Client: The target is immunity protein 8 of a polymorphic toxin system, from Burkholderiaceae.

Target sequence: MMKAVLKSVDTGSSVAFEAYWPEDQECFGVWLTVLIGPDDSEGGHYYQILVCTPEWIKKEYLHMGAAWGRHMLIVSSFDSDRIKSEINQYLEGCTGKDFGEIAQKVARIGAWEFEDYQS

Starting antibody Fv, with heavy (H:) and light (L:) chains each numbered sequentially: VH: DVQLQESGPGLVKPSQSLSLTCSVTGYSIRGPYRWNWIRQFPGNKLEWMGYISYNGNTVYNPSLKNRVSITRDTSKNQFFLKLNSVTAEDTARYYCTRGFATLAYWGQGTLVTVSA VL: DIVMTQSQKFMSTSVGDRVSITCKASQNIGLALAWYQQKPGQSPKLLIYSASDRITGVPDRFTGSGSGTDFTLTINNMKSEDLADYFCQQAPTRPWTFGAGTKLELK

Computed backbone of the complex, before any changes:
């Protein structure tokens, strides 16, 4: 059985995730792009996870009254170690016979890079 | 269906600025992707120029020596390229694209010729 | 900057052939390699990402292989619609860079 592991986290800026800080640690929403792949090989697929706080959701995400809460990690405040820990905790249960099976489980918490692609 | 379309003047004089618009339909540019400009020179060489992210952060190719800026208007779902101080070497087909690490969506491209 | 080298600018081939296009990175990029197809008058079209993963709609006669610095795009049972320019691209190392391309032509 293959296992999913977190291989990288990217904020989309020049700043490494380990040095990233939102202006307001208790009111933010940031899309993280994460590389998640099998534990026995390099590579994987990119997923996007919206890490956000309740205050930010109310102020910025719900301004039109309603929104779907897909692919969110809701936190009380920004803590990069806690964010990685929460993702890793979920990935501990992402096992499968091939990476296709793993990817379906990861897609429950993260938006796969090509999920909307049509040929 | 996500579609990107470039527009702007096809002819620019040397030393002036090149300005292009990418109009996006079928997806919000506030969505969690990078919105890139790529150019293709005569002879087919491709060059990544930079992107603007969903939150307005920009990253540029250092080879453009601060001549490039990328901006957006989220209310129109458009993002823009400005390239200053152009020369004939900036003649190329300019594409806008959407992608994080790899570029799955491309516009059709618009040819910009820099000539006196 | 990571230089992506496609040593063959042109390749002559025939329908039904197995064709291999190579791409070399100037430093180790792991699996962070994409392949694009570009037909005349068209924009590039993504074929392969992460060195070997086909994007939806790409026929399985296209396979990508390699890791580190040496990468190959293979077309098995080449078809006339496969005549195009092929580019490799590394990401996410900025600036993102492309190979100069390989043009497939009929003999």
């Amino acid at each position: 059985m293959m296992k999913a592991v977190l291989k990288s986290v990217d904020t989309g800026s020049s700043v490494a995730f380990e040095a990233y800080w939102p202006e307001d640690q208790e009111c933010f929403g940031v899309w993280l792009t994460v590389l998640i792949g099998p534990d026995d090989s390099e590579g994987g697929h990119y997923y996007q996870i919206l890490v956000c706080t309740p205050e930010w959701i109310k102020k910025e995400y719900l301004h039109m009254g309603a929104a779907w809460g897909r692919h969110m990690l809701i936190v009380s405040s920004f803590d990069s170690d806690r964010i990685k820990s929460e993702i890793n905790q979920y990935l501990e249960g992402c096992t499968g016979k091939d990476f296709g099976e793993i990817a379906q489980k990861v897609a429950r918490i993260g938006a796969w890079e090509f999920e909307d692609y049509q040929s | 269906d996500v579609q990107l379309q470039e527009s702007g003047p096809g002819l620019v004089k040397p030393s002036q600025s090149l300005s292009l618009t990418c109009s996006v339909t079928g997806y919000s540019i506030r969505g969690p992707y990078r919105w890139n400009w790529i150019r293709q020179f005569p002879g087919n060489k491709l060059e990544w120029m930079g992107y603007i992210s969903y939150n307005g952060n920009t990253v540029y190719n250092p080879s453009l020596k601060n001549r490039v800026s990328i901006t957006r208007d989220t209310s129109k779902n458009q993002f823009f390229l400005k390239l200053n101080s152009v020369t004939a070497e900036d003649t190329a087909r300019y594409y806008c694209t959407r992608g994080f690490a790899t570029l799955a969506y491309w516009g059709q491209g618009t040819l910009v010729t820099v000539s006196a | 900057d990571i230089v992506m080298t496609q040593s063959q600018k042109f390749m002559s081939t025939s329908v039904g052939d197995r064709v291999s296009i190579t791409c070399k990175a100037s430093q180790n990029i792991g699996l962070a390699l994409a392949w694009y197809q570009q037909k005349p008058g068209q924009s590039p079209k993504l074929l392969i990402y992460s060195a070997s993963d086909r994007i939806t709609g790409v026929p399985d006669r296209f396979t990508g292989s390699g890791s580190g610095t040496d990468f190959t795009l293979t077309i098995n049972n080449m078809k006339s619609e496969d005549l195009a320019d092929y580019f490799c691209q590394q990401a996410p190392t900025r600036p993102w860079t492309f190979g100069a391309g390989t043009k497939l032509e009929l003999k």

Consultant: Every structure and binding outcome here is a prediction from modeled complexes, not a measurement.

Client: Do H:Y51N, H:S53G and H:V59T together improve binding?

Consultant: No, predicted binding is worse. H:Y51 and H:S53 originally hydrogen-bond to the backbone of target G12, and H:V59 rests against target S13. The mutant cannot be placed reliably. Shorter side chains may fall short of that loop, though no single substitution can be blamed.

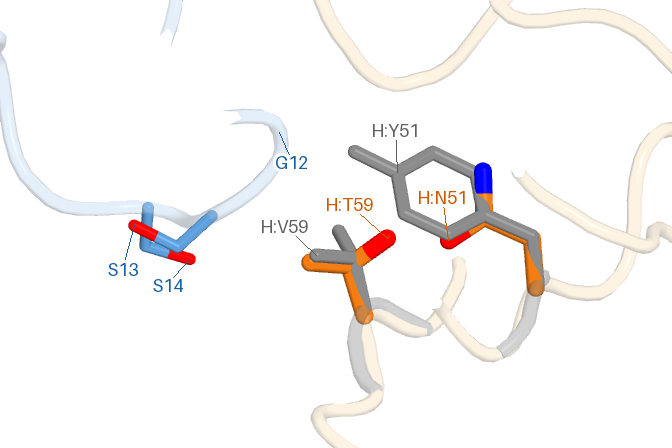
H:V59T and H:Y51N overlaid on the parent's pose near target G12, S13 and S14, with old side chains gray, new ones orange and target residues blue. Only one of the repeated predictions is pictured each time, with dashes for its possible hydrogen bonds; the text goes by what most predictions agree on, which may be fewer bonds.

Client: With H:Y33W and H:Y105L, is binding tightened or loosened?

Consultant: Greatly loosened, by the look of the prediction. H:Y33 hydrogen-bonds to the backbone of target E113, and H:Y105 to that of D116 while lying against Y117. Both hydroxyls disappear, which may be why no dependable pose emerges.

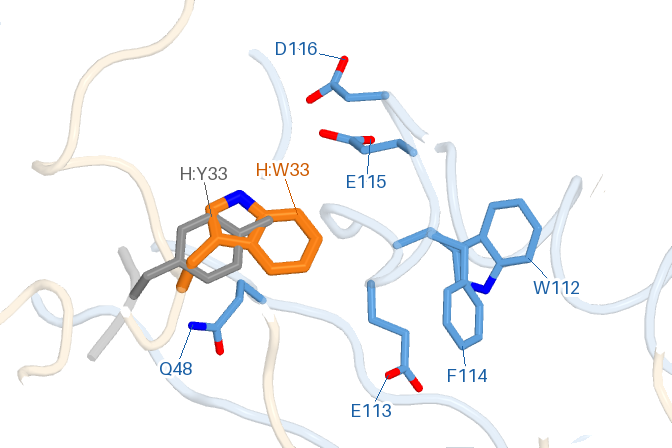
H:Y33W beside target Q48 and W112 through D116.

Client: Is the L:R94V mutant worse at binding than the parent sequence?

Consultant: Yes, far worse in the model, and its placement is uncertain. This CDR-L3 arginine forms a salt bridge with target D10 and a hydrogen bond to the S13 backbone. A short, uncharged valine side chain can supply neither.

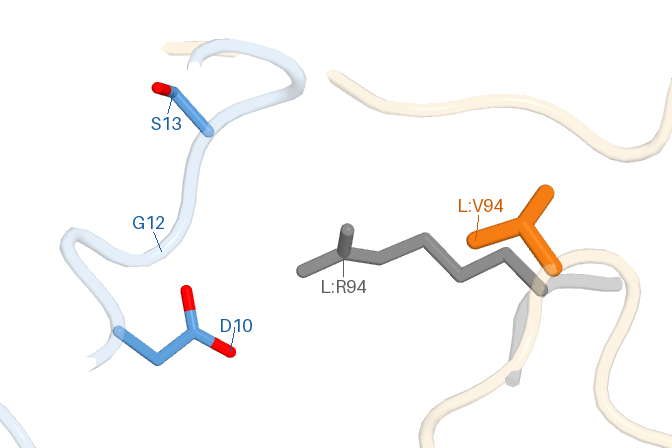
L:R94V overlaid on the parent's pose near target D10, G12 and S13.

Client: Does combining H:R34M, H:R98K and L:D53L improve binding?

Consultant: No, it is predicted to be much worse. In the parent, H:R34 and H:R98 form salt bridges with target D10 and D116 respectively, and L:D53 hydrogen-bonds to target H45. Only lysine keeps a charge, but without a trustworthy pose I cannot say which change matters.

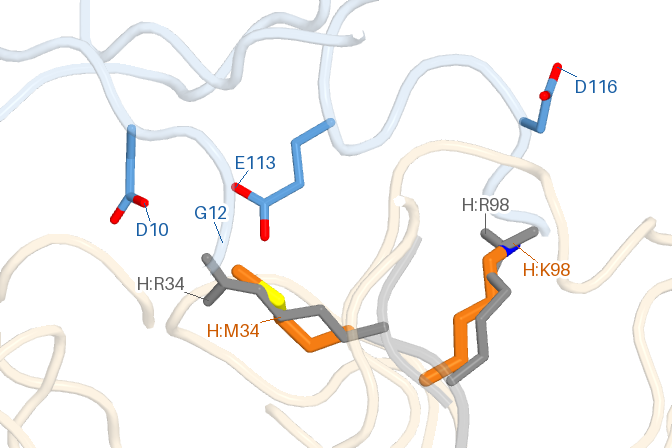
H:R34M and H:R98K with target D10, G12, E113 and D116.

Client: With L:A91V, is binding tightened or loosened?

Consultant: Tightened, the prediction suggests. The CDR-L3 alanine has no stable contact, whereas valine reaches target Y46. Its extra methyl groups probably fill space beside the ring. This becomes the parent sequence.

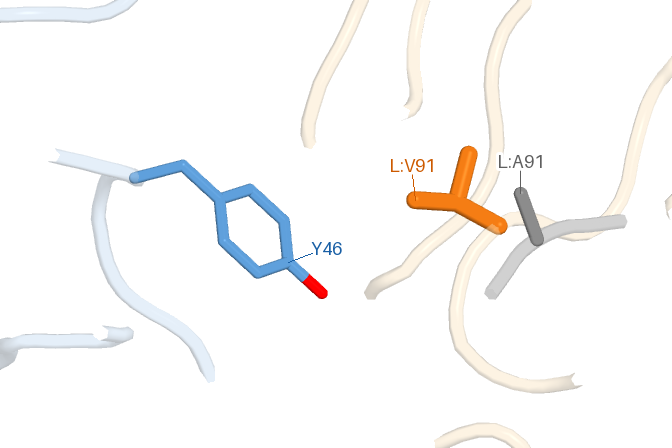
L:A91V beside target Y46.

Client: Is the H:Y33F mutant worse than that parent?

Consultant: Yes, predicted binding drops sharply, and no convincing pose remains. This CDR-H1 substitution removes only the hydroxyl, so the hydrogen bond to the backbone of target E113 looks important.

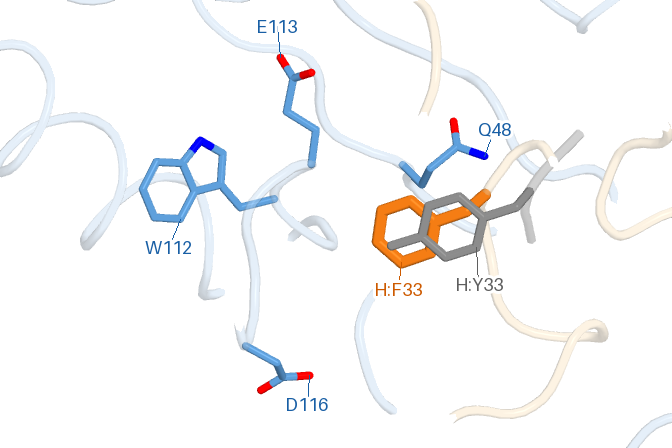
H:Y33F with target Q48, W112, E113 and D116.

Client: Do H:Y51R and H:S53Y improve binding?

Consultant: No, the model makes it much worse. H:Y51 hydrogen-bonds to and rests on target G12, which H:S53 now only grazes. The mutant's position is unresolved. Perhaps the loop needs the original tyrosine's fit, or the new tyrosine crowds it.

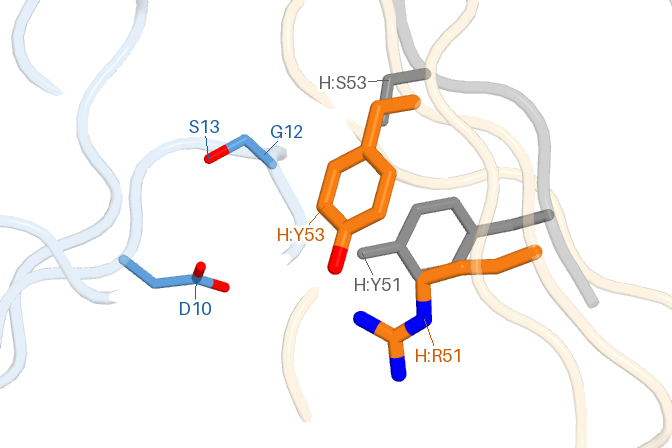
H:S53Y and H:Y51R near target D10, G12 and S13.

Client: With H:V59A, H:F100P and L:T56D, is binding tightened or loosened?

Consultant: Much looser, as predicted here, with no reliable pose. In the parent, H:V59 contacts target S13, H:F100 sits against T33, Q48 and E113, and L:T56 meets Y117. Lost packing, a proline-constrained CDR-H3 or added negative charge near the acidic tail could each contribute.

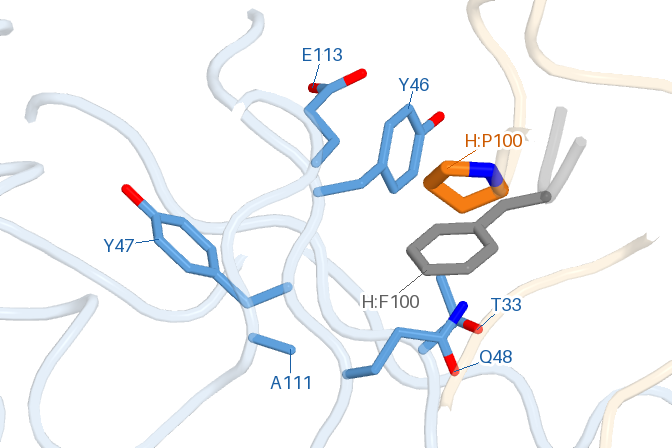
H:F100P with target T33, Y46, Y47, Q48, A111 and E113.

Client: Is the mutant with H:Y33F, H:Y51F and L:R94Y worse than the parent?

Consultant: Yes, far worse by prediction. H:F33 loses the bond to target E113, only brushing it and Q48. H:F51 still rests on target G12, without its hydrogen bond. L:Y94 trades the salt bridge and hydrogen bond for glancing contact with target D10 and S13. Rings alone seem poor replacements for these polar links.

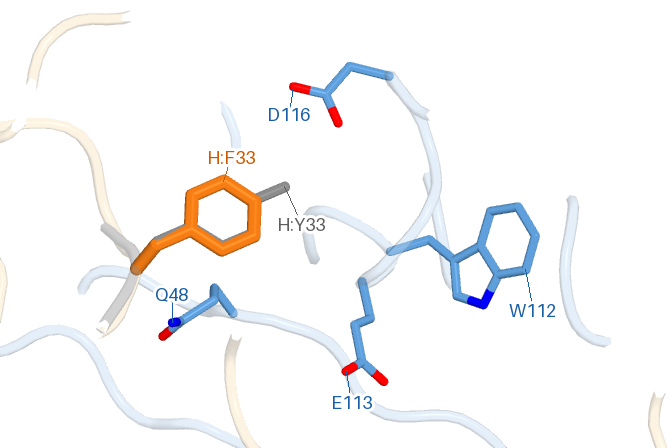
H:Y33F near target Q48, W112, E113 and D116.

Client: Does H:F100L improve binding?

Consultant: Yes, in the prediction, and it is carried forward. Leucine lies against target T33, Q48 and E113, just as phenylalanine does, so the contacts do not explain the gain. An aromatic ring appears unnecessary here.

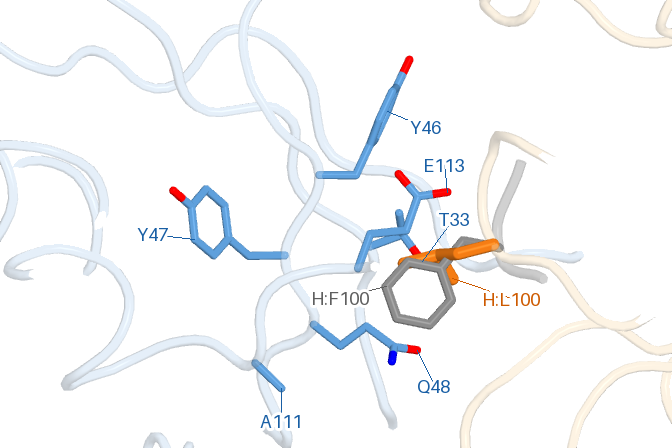
H:F100L with target T33, Y46, Y47, Q48, A111 and E113.

Client: With H:P32R and L:G30K, is binding tightened or loosened?

Consultant: Tightened, going by the model, and both are kept. H:R32 retains proline's packing on target W31 and Q48, still hydrogen-bonds to Q48, and adds a salt bridge with E115. L:K30 settles against target E42, which glycine hardly reaches, while L:L31 loses that contact in this model. Positive charge plausibly suits these acidic loops, but the two effects are not separated.

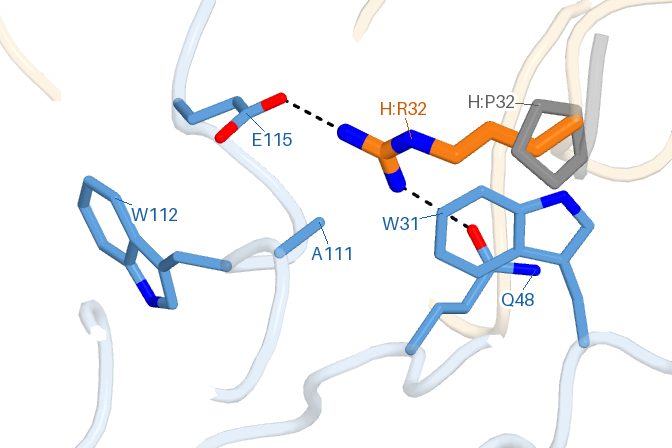
H:P32R with target W31, Q48, A111, W112 and E115.

Client: Is the mutant with H:G31N, H:R34W and L:A32E worse than the parent?

Consultant: No, it is predicted to be better, and becomes the parent sequence. H:31 goes from skimming target W31 to a backbone hydrogen bond with it. H:W34 gives up arginine's salt bridge to target D10 and hydrogen bond to T33, instead covering both and G12. L:E32 hydrogen-bonds to target Y46, where alanine has no steady contact, and H:N57 now meets target S13. The credit cannot be divided, but that salt bridge seems dispensable in this combination.

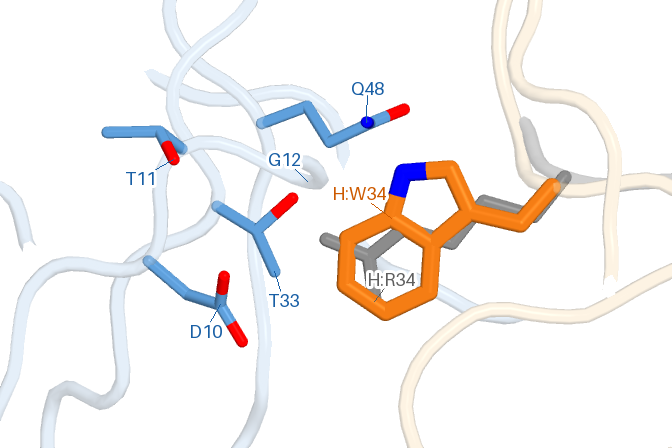
H:R34W with target D10, T11, G12, T33 and Q48.

Client: Does H:Y105W improve binding?

Consultant: No, the prediction is roughly neutral, so tyrosine stays. Tryptophan drops the hydrogen bonds to the backbone of target D116 and Q118, but spreads over F114 and D116 as well as Y117. Broader packing may offset the loss.

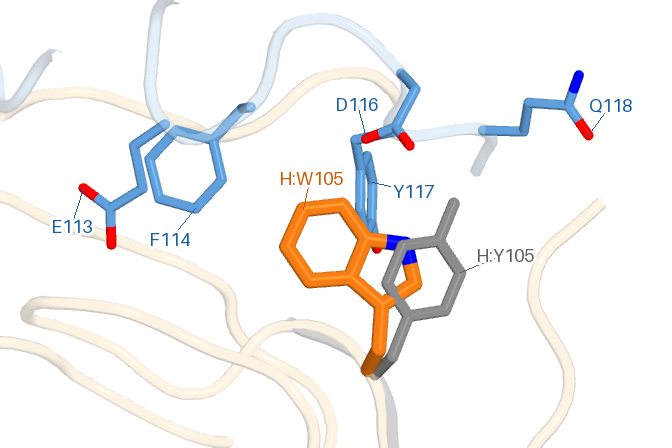
H:Y105W with target E113, F114, D116, Y117 and Q118.

Client: With H:A101F, is binding tightened or loosened?

Consultant: Seemingly neither, in the model, so alanine stays. Phenylalanine keeps the contact with target Y46 and the backbone hydrogen bond to E113, and also reaches D10 and T33. However, H:W34 loses its contact with target D10, so the rings may compete for space.

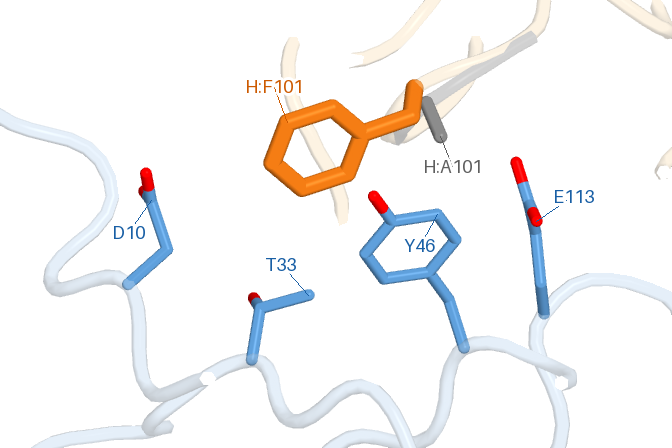
H:A101F with target D10, T33, Y46 and E113.

Client: Is the H:T102S mutant worse than the parent?

Consultant: No, predicted binding is comparable, and threonine stays. Serine keeps the backbone hydrogen bond to target E113, loses the side-chain one and gains contact with F114, apparently an even exchange.

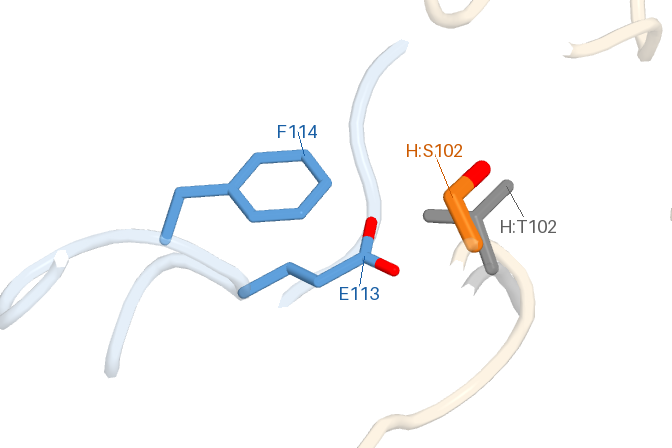
H:T102S with target E113 and F114.

Client: Which design comes out best overall?

Consultant: The one carrying H:G31N, H:P32R, H:R34W, H:F100L, L:G30K, L:A32E and L:A91V. It is predicted to bind far better than the start, with a confidently modeled interface.

Final sequence: VH: DVQLQESGPGLVKPSQSLSLTCSVTGYSIRNRYWWNWIRQFPGNKLEWMGYISYNGNTVYNPSLKNRVSITRDTSKNQFFLKLNSVTAEDTARYYCTRGLATLAYWGQGTLVTVSA VL: DIVMTQSQKFMSTSVGDRVSITCKASQNIKLELAWYQQKPGQSPKLLIYSASDRITGVPDRFTGSGSGTDFTLTINNMKSEDLADYFCQQVPTRPWTFGAGTKLELK

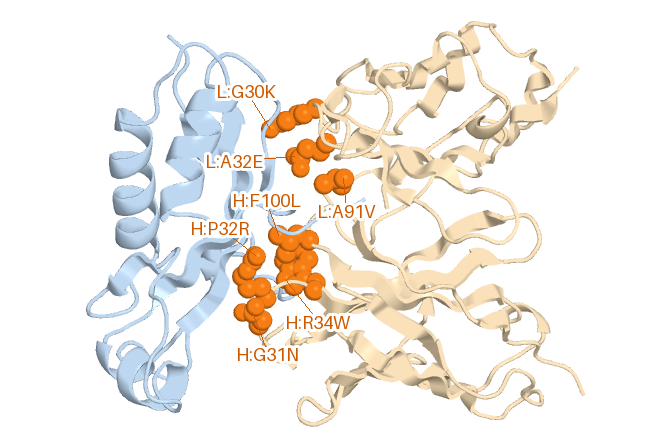
The final complex, with target pale blue, binder pale orange and side chains that differ from the start as orange spheres.

Client: What does this target want from a binder?

Consultant: The predictions favor precise polar links to its loops. The clearest are tyrosine at H:33, for the backbone of target E113, and arginine at L:94, for D10 and S13. They also favor keeping H:Y51 at target G12 and H:R98 at D116, though these are changed only in combinations.

Around those links, they favor modest aliphatic side chains: L:V91 on target Y46, and H:L100 by Q48 and E113. With less certain individual credit, positive H:R32 and L:K30 suit target E115 and E42, bulky H:W34 covers D10 and T33, H:N31 meets W31, and L:E32 bonds to Y46. Target F114 and Y117 lie against a largely hydrophobic patch including H:A104, H:Y105, L:L46, L:Y49 and L:I55.

The predictions argue against removing the H:33 hydroxyl or the L:94 arginine, or remodeling H:51 and H:53 together. Extra bulk at H:101 or H:105 is tolerated but brings no clear predicted gain.